Comparing nanobody variants against a Lentzea HEAT repeat protein

The target is a HEAT repeat-containing protein from Lentzea, possibly a single domain of it: MHRTEDRIALLRQALRSPDVWQVSAALAYVAEKLEPEHRAALVPDLVELCASPLWASDAREVLERI

The starting binder is a nanobody, numbered sequentially along its chain: QVQLVESGGGMVQPGGSLRLSCAASGFTFGIFQMSWVRRAPGKGPEWVSDIVGSRGITWYADSVKGRFTISRDNAKNTLYLQMNSLKPEDTALYYCARIEDNFGDYEEHWGQGTQVTVSS

Backbone model:
Amino acid sequence: MHRTEDRIALLRQALRSPDVWQVSAALAYVAEKLEPEHRAALVPDLVELCASPLWASDAREVLERI
Amino acid sequence: QVQLVESGGGMVQPGGSLRLSCAASGFTFGIFQMSWVRRAPGKGPEWVSDIVGSRGITWYADSVKGRFTISRDNAKNTLYLQMNSLKPEDTALYYCARIEDNFGDYEEHWGQGTQVTVSS
């Protein structure tokens, strides 16, 4: 449980990062590796990312898959 | 299963152009960082270019800047490398790669490579 919370916190932090590699890696992880029962925790962060001109399309793609 | 299949290599004279393609399957292509890596005869792998995001944020090795252009078509699950002003030193086996080392997982996925030969 706390290991999952640590991972979700790291993903949330990465999704907000100014480092494009961090954001890209986090999006890919949420889409392909994070267990489905934990994906909902990142929905608010992904919705916020949809407002980003850089990431909007990527964030919408991830939301459609989860 | 992740599959990456390169094509478009060939023989060309110095100053010529080639366009490499990489057909991707088995993953959500559009959200992954993708790379081109090349291996010249007798040498280790050399990073060429990265592309990140659907908006196409790109980086290039100094040796190819201004001559090579990485791009992607997410609707076709295809990565491209446009190579212009080719030089003999660009001769190599060119690989399409998806490499990840974050969040507790490390994975490398490579294609078989496509040969580019630049000779006079």

All structures and effects on binding described here are computed, not measured.

The first step changes the binder's Gln33 to Met, Ser54 to Tyr and Ile57 to Trp, and there is reason to expect weaker binding. In the starting design, Gln33 rests on target Trp21, Ser54 hydrogen bonds to target Asp58, and Ile57 lies against target Val20 and Leu54. The variant cannot be placed reliably. Two bulky rings may crowd this patch, but no single replacement can be blamed. The starting design remains the template, the best design so far, on which the next step builds.

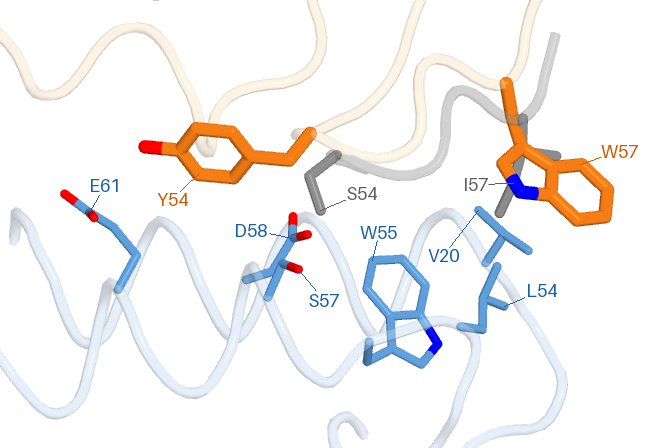
Ser54 to Tyr and Ile57 to Trp near target Val20, Leu54 and Asp58, with old side chains gray, new ones orange and target residues blue. Here and below, any dashes link polar atoms that lie close in one sampled model; the discussion ignores those that don't recur across predictions.

Assuming the binder acquires Asn102 to Phe in CDR3, the complex is predicted to be much more stable. Asparagine touches only target Ala25, whereas the ring also reaches Leu11, Ala14, Ala26 and Tyr29. The binder's neighboring Phe103 gives up the three alanines and picks up target Arg7. A large nonpolar side chain probably covers this greasy helical surface better than a small amide can. The variant becomes the template.

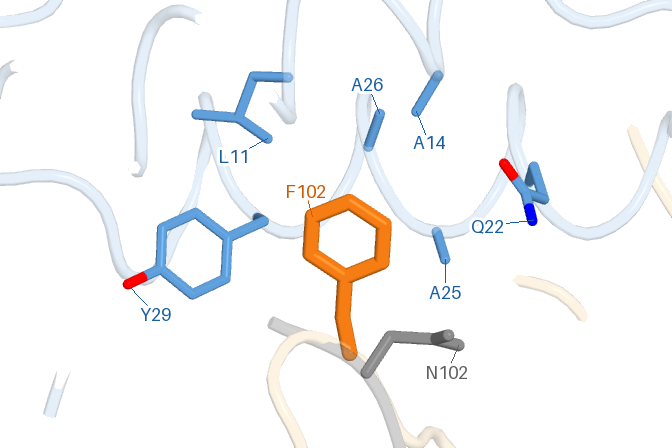
Asn102 to Phe among target Leu11, Ala14, Ala25, Ala26 and Tyr29.

In the Phe103 to Leu mutant, predicted target binding is enhanced. Leucine keeps this CDR3 position against target Leu10, Leu11 and Tyr29 while letting go of His2 and Arg7. Lost contacts do not explain a gain, though the smaller side chain may fit more comfortably beside the binder's Phe102. Leu103 is carried forward.

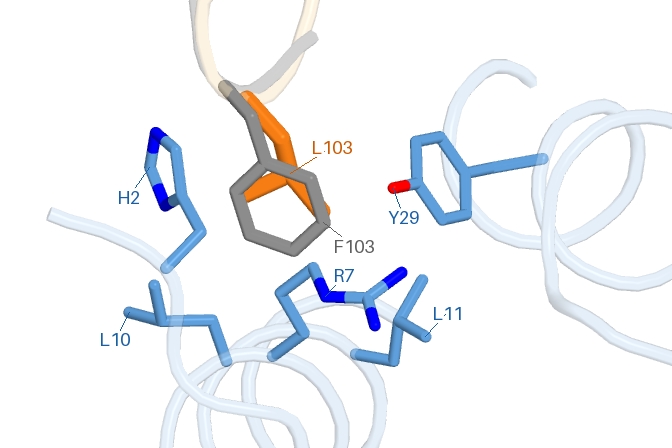
Phe103 to Leu with target His2, Arg7, Leu10, Leu11 and Tyr29.

There is reason to expect that Ile31 to Asn, in CDR1, makes binding much weaker. The template's isoleucine nestles against target Ala28, Glu61 and Val62, and the variant has no dependable bound arrangement. Asparagine is similar in size but polar, so it would presumably shed water here without finding good partners. Ile31 stays.

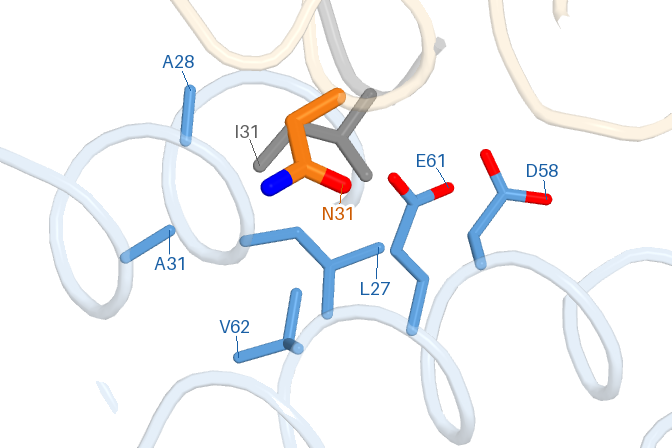
Ile31 to Asn, overlaid on the template's pose, near target Ala28, Glu61 and Val62.

If the binder takes on Phe32 to Ile, also in CDR1, the modelled complex is far less stable. Phenylalanine spans target Ala28 and Glu32, but isoleucine reaches only Ala28. Nearby contacts shift too: binder Thr28 loses its hydrogen bond to target Arg65, while binder Arg98 gains a salt bridge to target Glu32. Nonpolar character alone seems insufficient without the ring's reach and shape, and the template keeps Phe32.

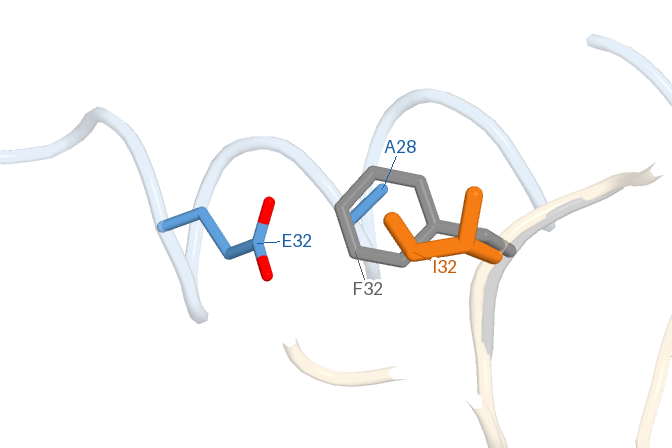
Phe32 to Ile beside target Ala28 and Glu32.

With Glu107 to Ser in CDR3, computed binding is roughly preserved. The salt bridge to target Lys33 gives way to a glancing contact, and binder Thr28 loses its hydrogen bonds to target Glu32, which now pairs with binder Arg98. These changes may cancel, or the original bridge may be worth little, as is common for charges exposed to water. The template is unchanged.

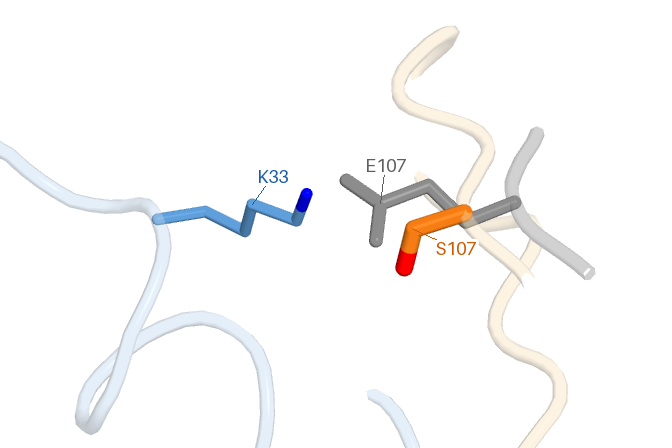
Glu107 to Ser beside target Lys33.

The next step combines Arg98 to Gly, Phe102 to Val and Asp105 to Met in CDR3, and much weaker binding is to be expected. In the template, Arg98 grazes target Glu32, Phe102 covers the nonpolar patch, and Asp105 forms a salt bridge with target Lys33. No trustworthy complex emerges for the variant. Reduced packing, the missing charge pair and a floppier loop could all contribute, and the set is dropped.

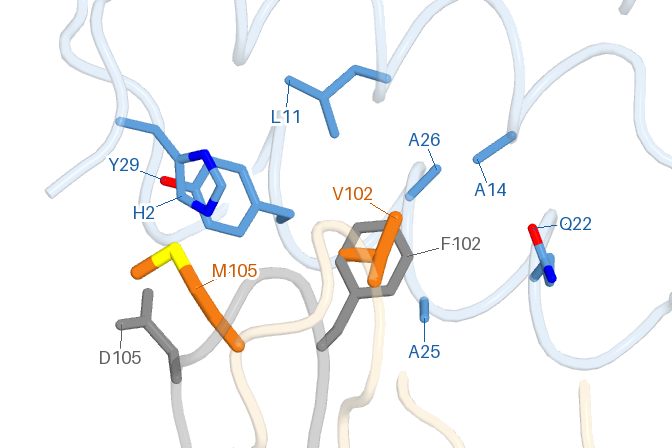
Phe102 to Val and Asp105 to Met near target Leu11, Ala14, Ala25 and Tyr29.

Assuming the binder acquires Arg98 to Tyr, the complex is predicted to be less stable. Arginine only brushes target Glu32, and tyrosine finds no lasting partner. Elsewhere, binder Glu100 gains a salt bridge to target Lys33, while binder Val52 leaves target Val20. The contacts give no clear explanation, although a positive charge near Glu32 may help even without close pairing. Arg98 is retained.

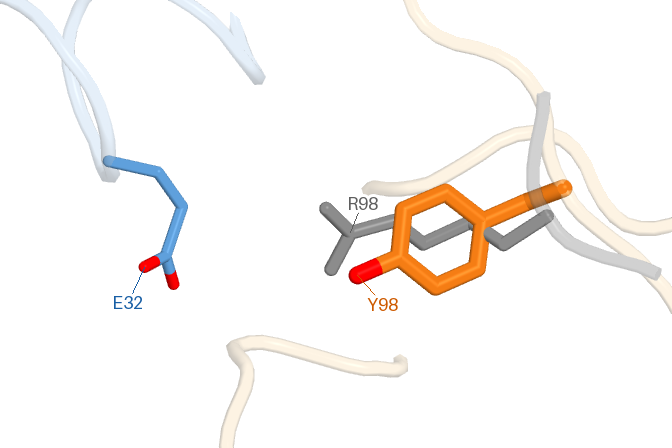
Arg98 to Tyr near target Glu32.

In the CDR3 mutant carrying Glu100 to Leu, Tyr106 to Arg and Glu107 to Ser, modelled binding is enhanced. Glu100 has no steady partner, but Leu100 settles against target Ala25, Ala28 and Lys33. Position 106 makes no steady contact in either form, and Ser107 gives up the salt bridge to target Lys33. Binder Arg98 now pairs with target Glu32 as binder Thr28 loses its hydrogen bonds there, and binder Asp105 hydrogen bonds to target Tyr29. The added nonpolar packing is a plausible cause, since Ser107 alone makes little difference, but Leu100 is not tested separately. All three replacements enter the template.

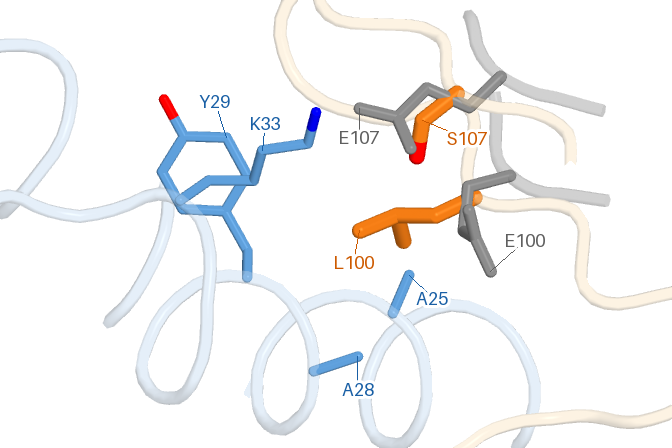
Glu100 to Leu and Glu107 to Ser with target Ala25, Ala28, Tyr29 and Lys33.

There is reason to expect that Phe32 to Tyr, Phe102 to Asp and Leu103 to Phe together make binding much weaker. The template uses Phe32 against target Ala28 and Glu32, and the other two against the nonpolar surface around target Tyr29. The variant's position on the target is uncertain. Burying aspartate among alanines would probably be costly, and Phe103 undoes an earlier gain, but their shares are unknown. None is kept.

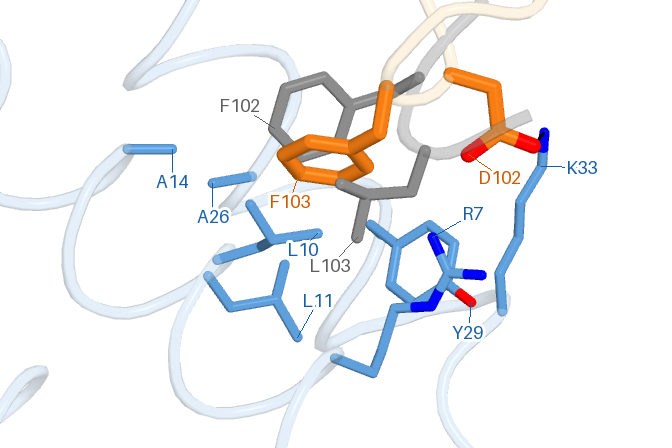
Phe102 to Asp and Leu103 to Phe near target Leu10, Leu11, Ala14, Ala26 and Tyr29.

Should the binder acquire Gln33 to Tyr in CDR1, the computed complex is less stable. Glutamine now only skims target Trp21 and Ser24, while tyrosine leans on Trp21. That closer contact does not account for the loss, a reminder that more contact need not mean a better fit. Gln33 remains.

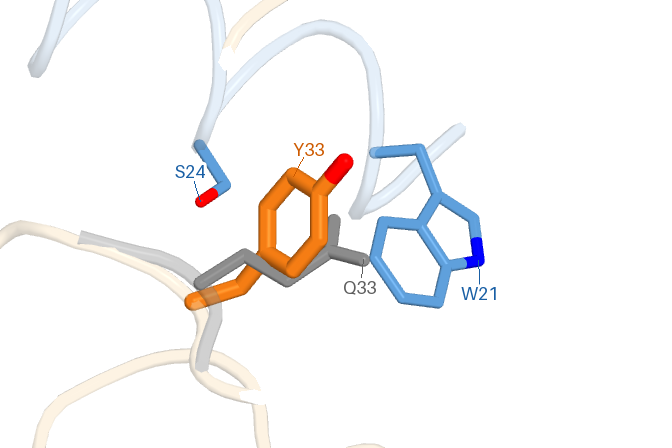
Gln33 to Tyr beside target Trp21 and Ser24.

For the Arg55 to Gly mutant, predicted binding is greatly diminished. This CDR2 arginine hydrogen bonds to the backbone of target Pro53 and lies along Leu54. With glycine, no convincing bound structure is obtained. Removing the side chain probably releases a hold on this target loop and may also loosen CDR2. The template keeps Arg55.

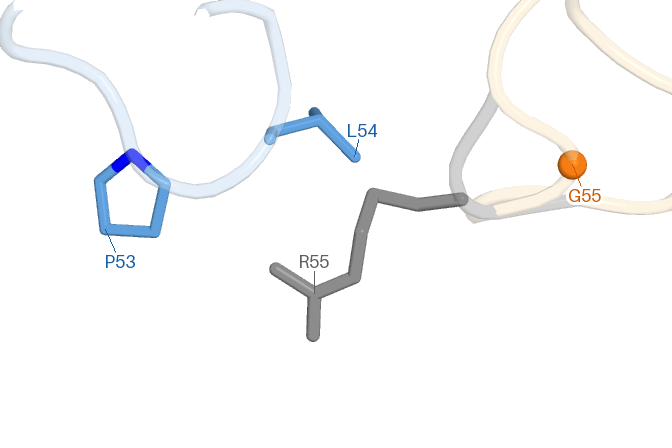
Arg55 to Gly beside target Pro53 and Leu54.

There are grounds to expect that Val52 to Asn, also in CDR2, weakens binding greatly. Valine sits against target Trp55, whereas asparagine meets Trp21 instead. Binder Arg55 loses its hold on target Pro53 and Leu54, and binder Trp59 leaves target Val20. A polar residue here appears to unsettle its neighbors, at a cost that new contacts elsewhere do not repay. Val52 stays.

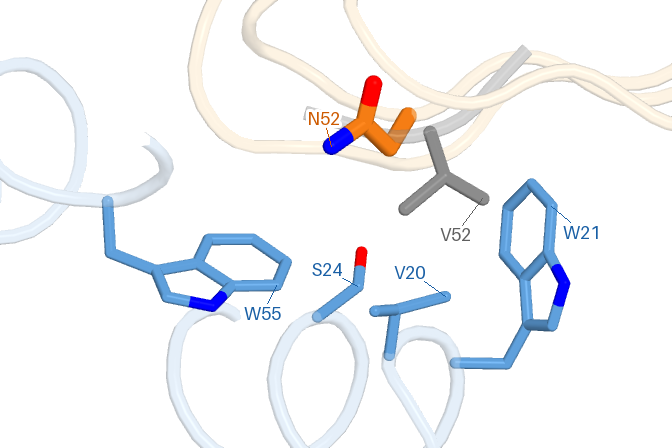
Val52 to Asn among target Val20, Trp21, Ser24 and Trp55.

Assuming the binder acquires Gln33 to Gly, Val52 to His and Leu103 to Phe, the complex is predicted to be far less stable. The replacements touch all three CDRs, altering a light contact with target Trp21 and packing on target Trp55, Leu10 and Leu11. The variant cannot be positioned with confidence, so its contacts offer no explanation, though histidine may be too large or polar to stand in for valine. The template stands.

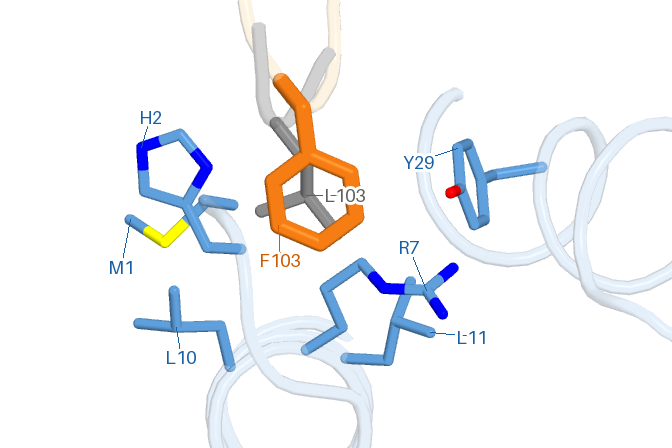
Leu103 to Phe with target His2, Arg7, Leu10, Leu11 and Tyr29.

When Arg98 to Tyr is made in the current template, modelled binding is sharply diminished. Arginine now has a salt bridge with target Glu32 to lose, and tyrosine again makes no steady contact. Binder Thr28 regains hydrogen bonds to target Glu32 but loses the one to Arg65. The penalty is larger than before, probably because Arg98 has taken on a greater role: the cost of a replacement depends on its background. Arg98 is kept.

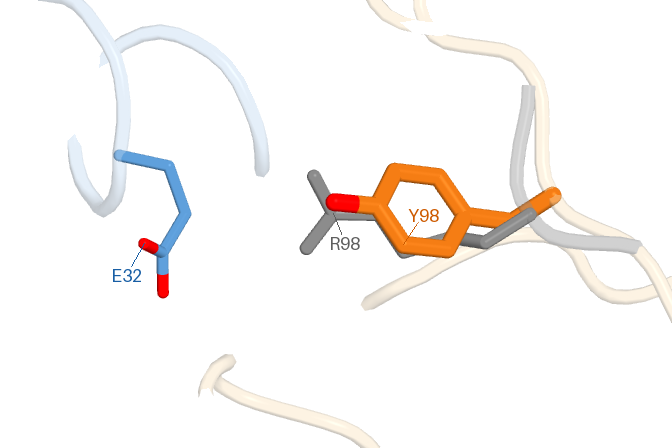
Arg98 to Tyr beside target Glu32.

There is reason to expect that Ser107 to Ile makes binding much weaker. Serine hardly reaches target Lys33. Isoleucine presses against that lysine, as does binder Asp105, while binder Leu100 loses its contact with it. Since glutamate and serine perform alike in an earlier template, a branched nonpolar group may be what disturbs this corner. Ser107 remains.

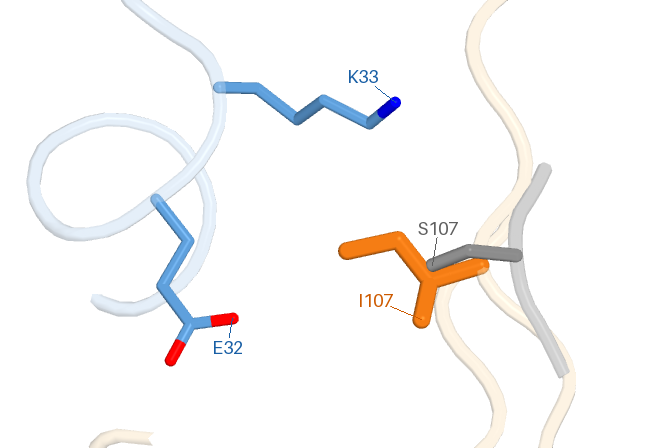
Ser107 to Ile near target Glu32 and Lys33.

If the binder takes on Ile31 to Pro, Phe102 to Tyr and Leu103 to Phe, the computed complex is much less stable. Proline keeps target Val62 but trades Asp58 and Glu61 for Leu27 and a backbone hydrogen bond to Ser24. Tyr102 exchanges target Ala14 for Leu11, and Phe103 adds target His2. Meanwhile, binder Arg98 and Asp105 lose their links to target Glu32 and Tyr29, respectively. The interface seems to shift broadly, with no one replacement clearly responsible, and the variant is set aside.

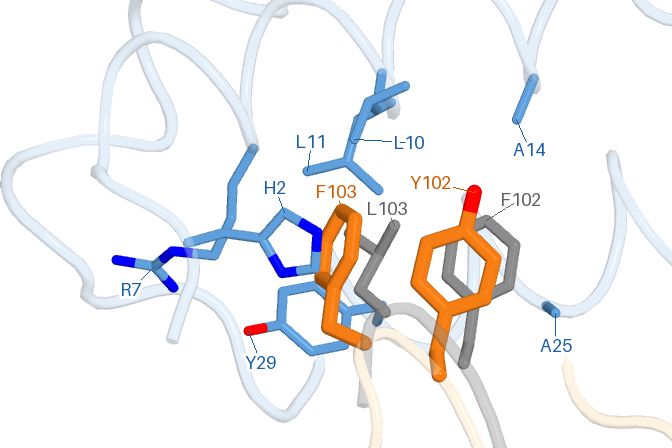
Phe102 to Tyr and Leu103 to Phe among target His2, Leu10, Leu11, Ala14, Ala25 and Tyr29.

In the Ile57 to Phe mutant, predicted binding is about the same. Both side chains at this CDR2 position lie against target Val20 and Leu54. The ring also reaches target Trp55, but binder Val52 loses that contact, so the packing may simply be redistributed. The template retains Ile57.

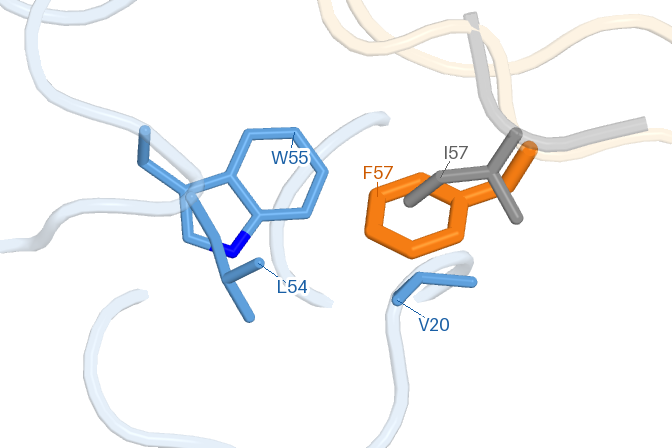
Ile57 to Phe with target Val20, Leu54 and Trp55.

There is reason to expect that Val52 to Trp, Arg98 to His and Leu103 to Ile together make binding far weaker. Trp52 meets target Trp21 and Ser24 instead of Trp55. His98 offers target Glu32 a hydrogen bond in place of a salt bridge, and Ile103 trades target Leu11 for His2. Any of these could be costly, even though binder Phe102 gains packing and binder Asp105 pairs with target Lys33. The replacements are not adopted.

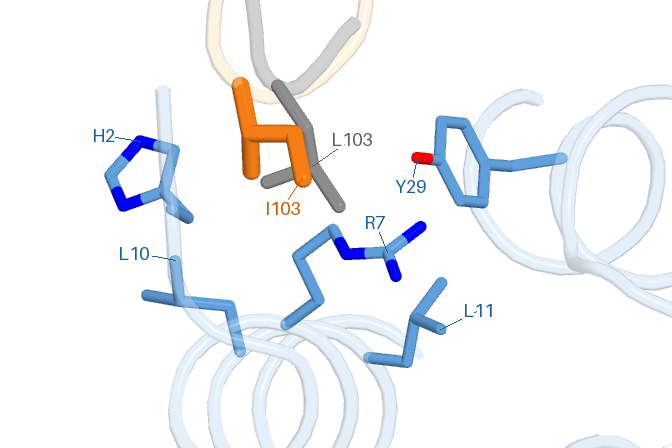
Leu103 to Ile with target His2, Arg7, Leu10, Leu11 and Tyr29.

The best design overall carries Glu100 to Leu, Asn102 to Phe, Phe103 to Leu, Tyr106 to Arg and Glu107 to Ser, all in CDR3. It is predicted to bind far better than the start, and its interface is modelled with confidence.

Its sequence is: QVQLVESGGGMVQPGGSLRLSCAASGFTFGIFQMSWVRRAPGKGPEWVSDIVGSRGITWYADSVKGRFTISRDNAKNTLYLQMNSLKPEDTALYYCARILDFLGDRSEHWGQGTQVTVSS

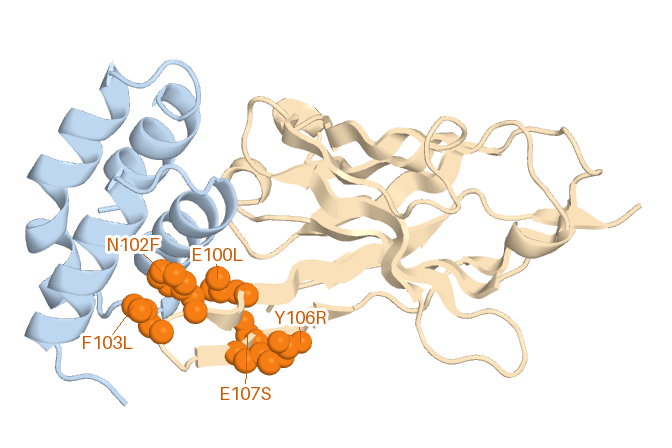
The whole final complex, with the target pale blue, the binder pale orange and side chains that differ from the start as orange spheres.

Against this target, the predictions favor a CDR3 that covers the nonpolar helical surface from Leu10 to Ala14 and from Ala25 to Tyr29. The clearest preference is for phenylalanine at binder position 102, with leucine rather than a second ring at 103. Leu100 extends that packing, although its support comes only from a combined step. The predictions also favor nonpolar Ile31 and aromatic Phe32 in CDR1, and compact, nonpolar Val52 in CDR2, while position 57 accepts either isoleucine or phenylalanine.

Around this packing, they favor binder Arg55 against the backbone of target Pro53 and binder Arg98 opposite target Glu32. Binder Ser54 and Asp105 hydrogen bond to target Asp58 and Tyr29, respectively, though neither is tested alone. The binder replacements to avoid, by these predictions, are asparagine at 31 or 52, isoleucine at 32 or 107, tyrosine at 33 or 98, and glycine at 55.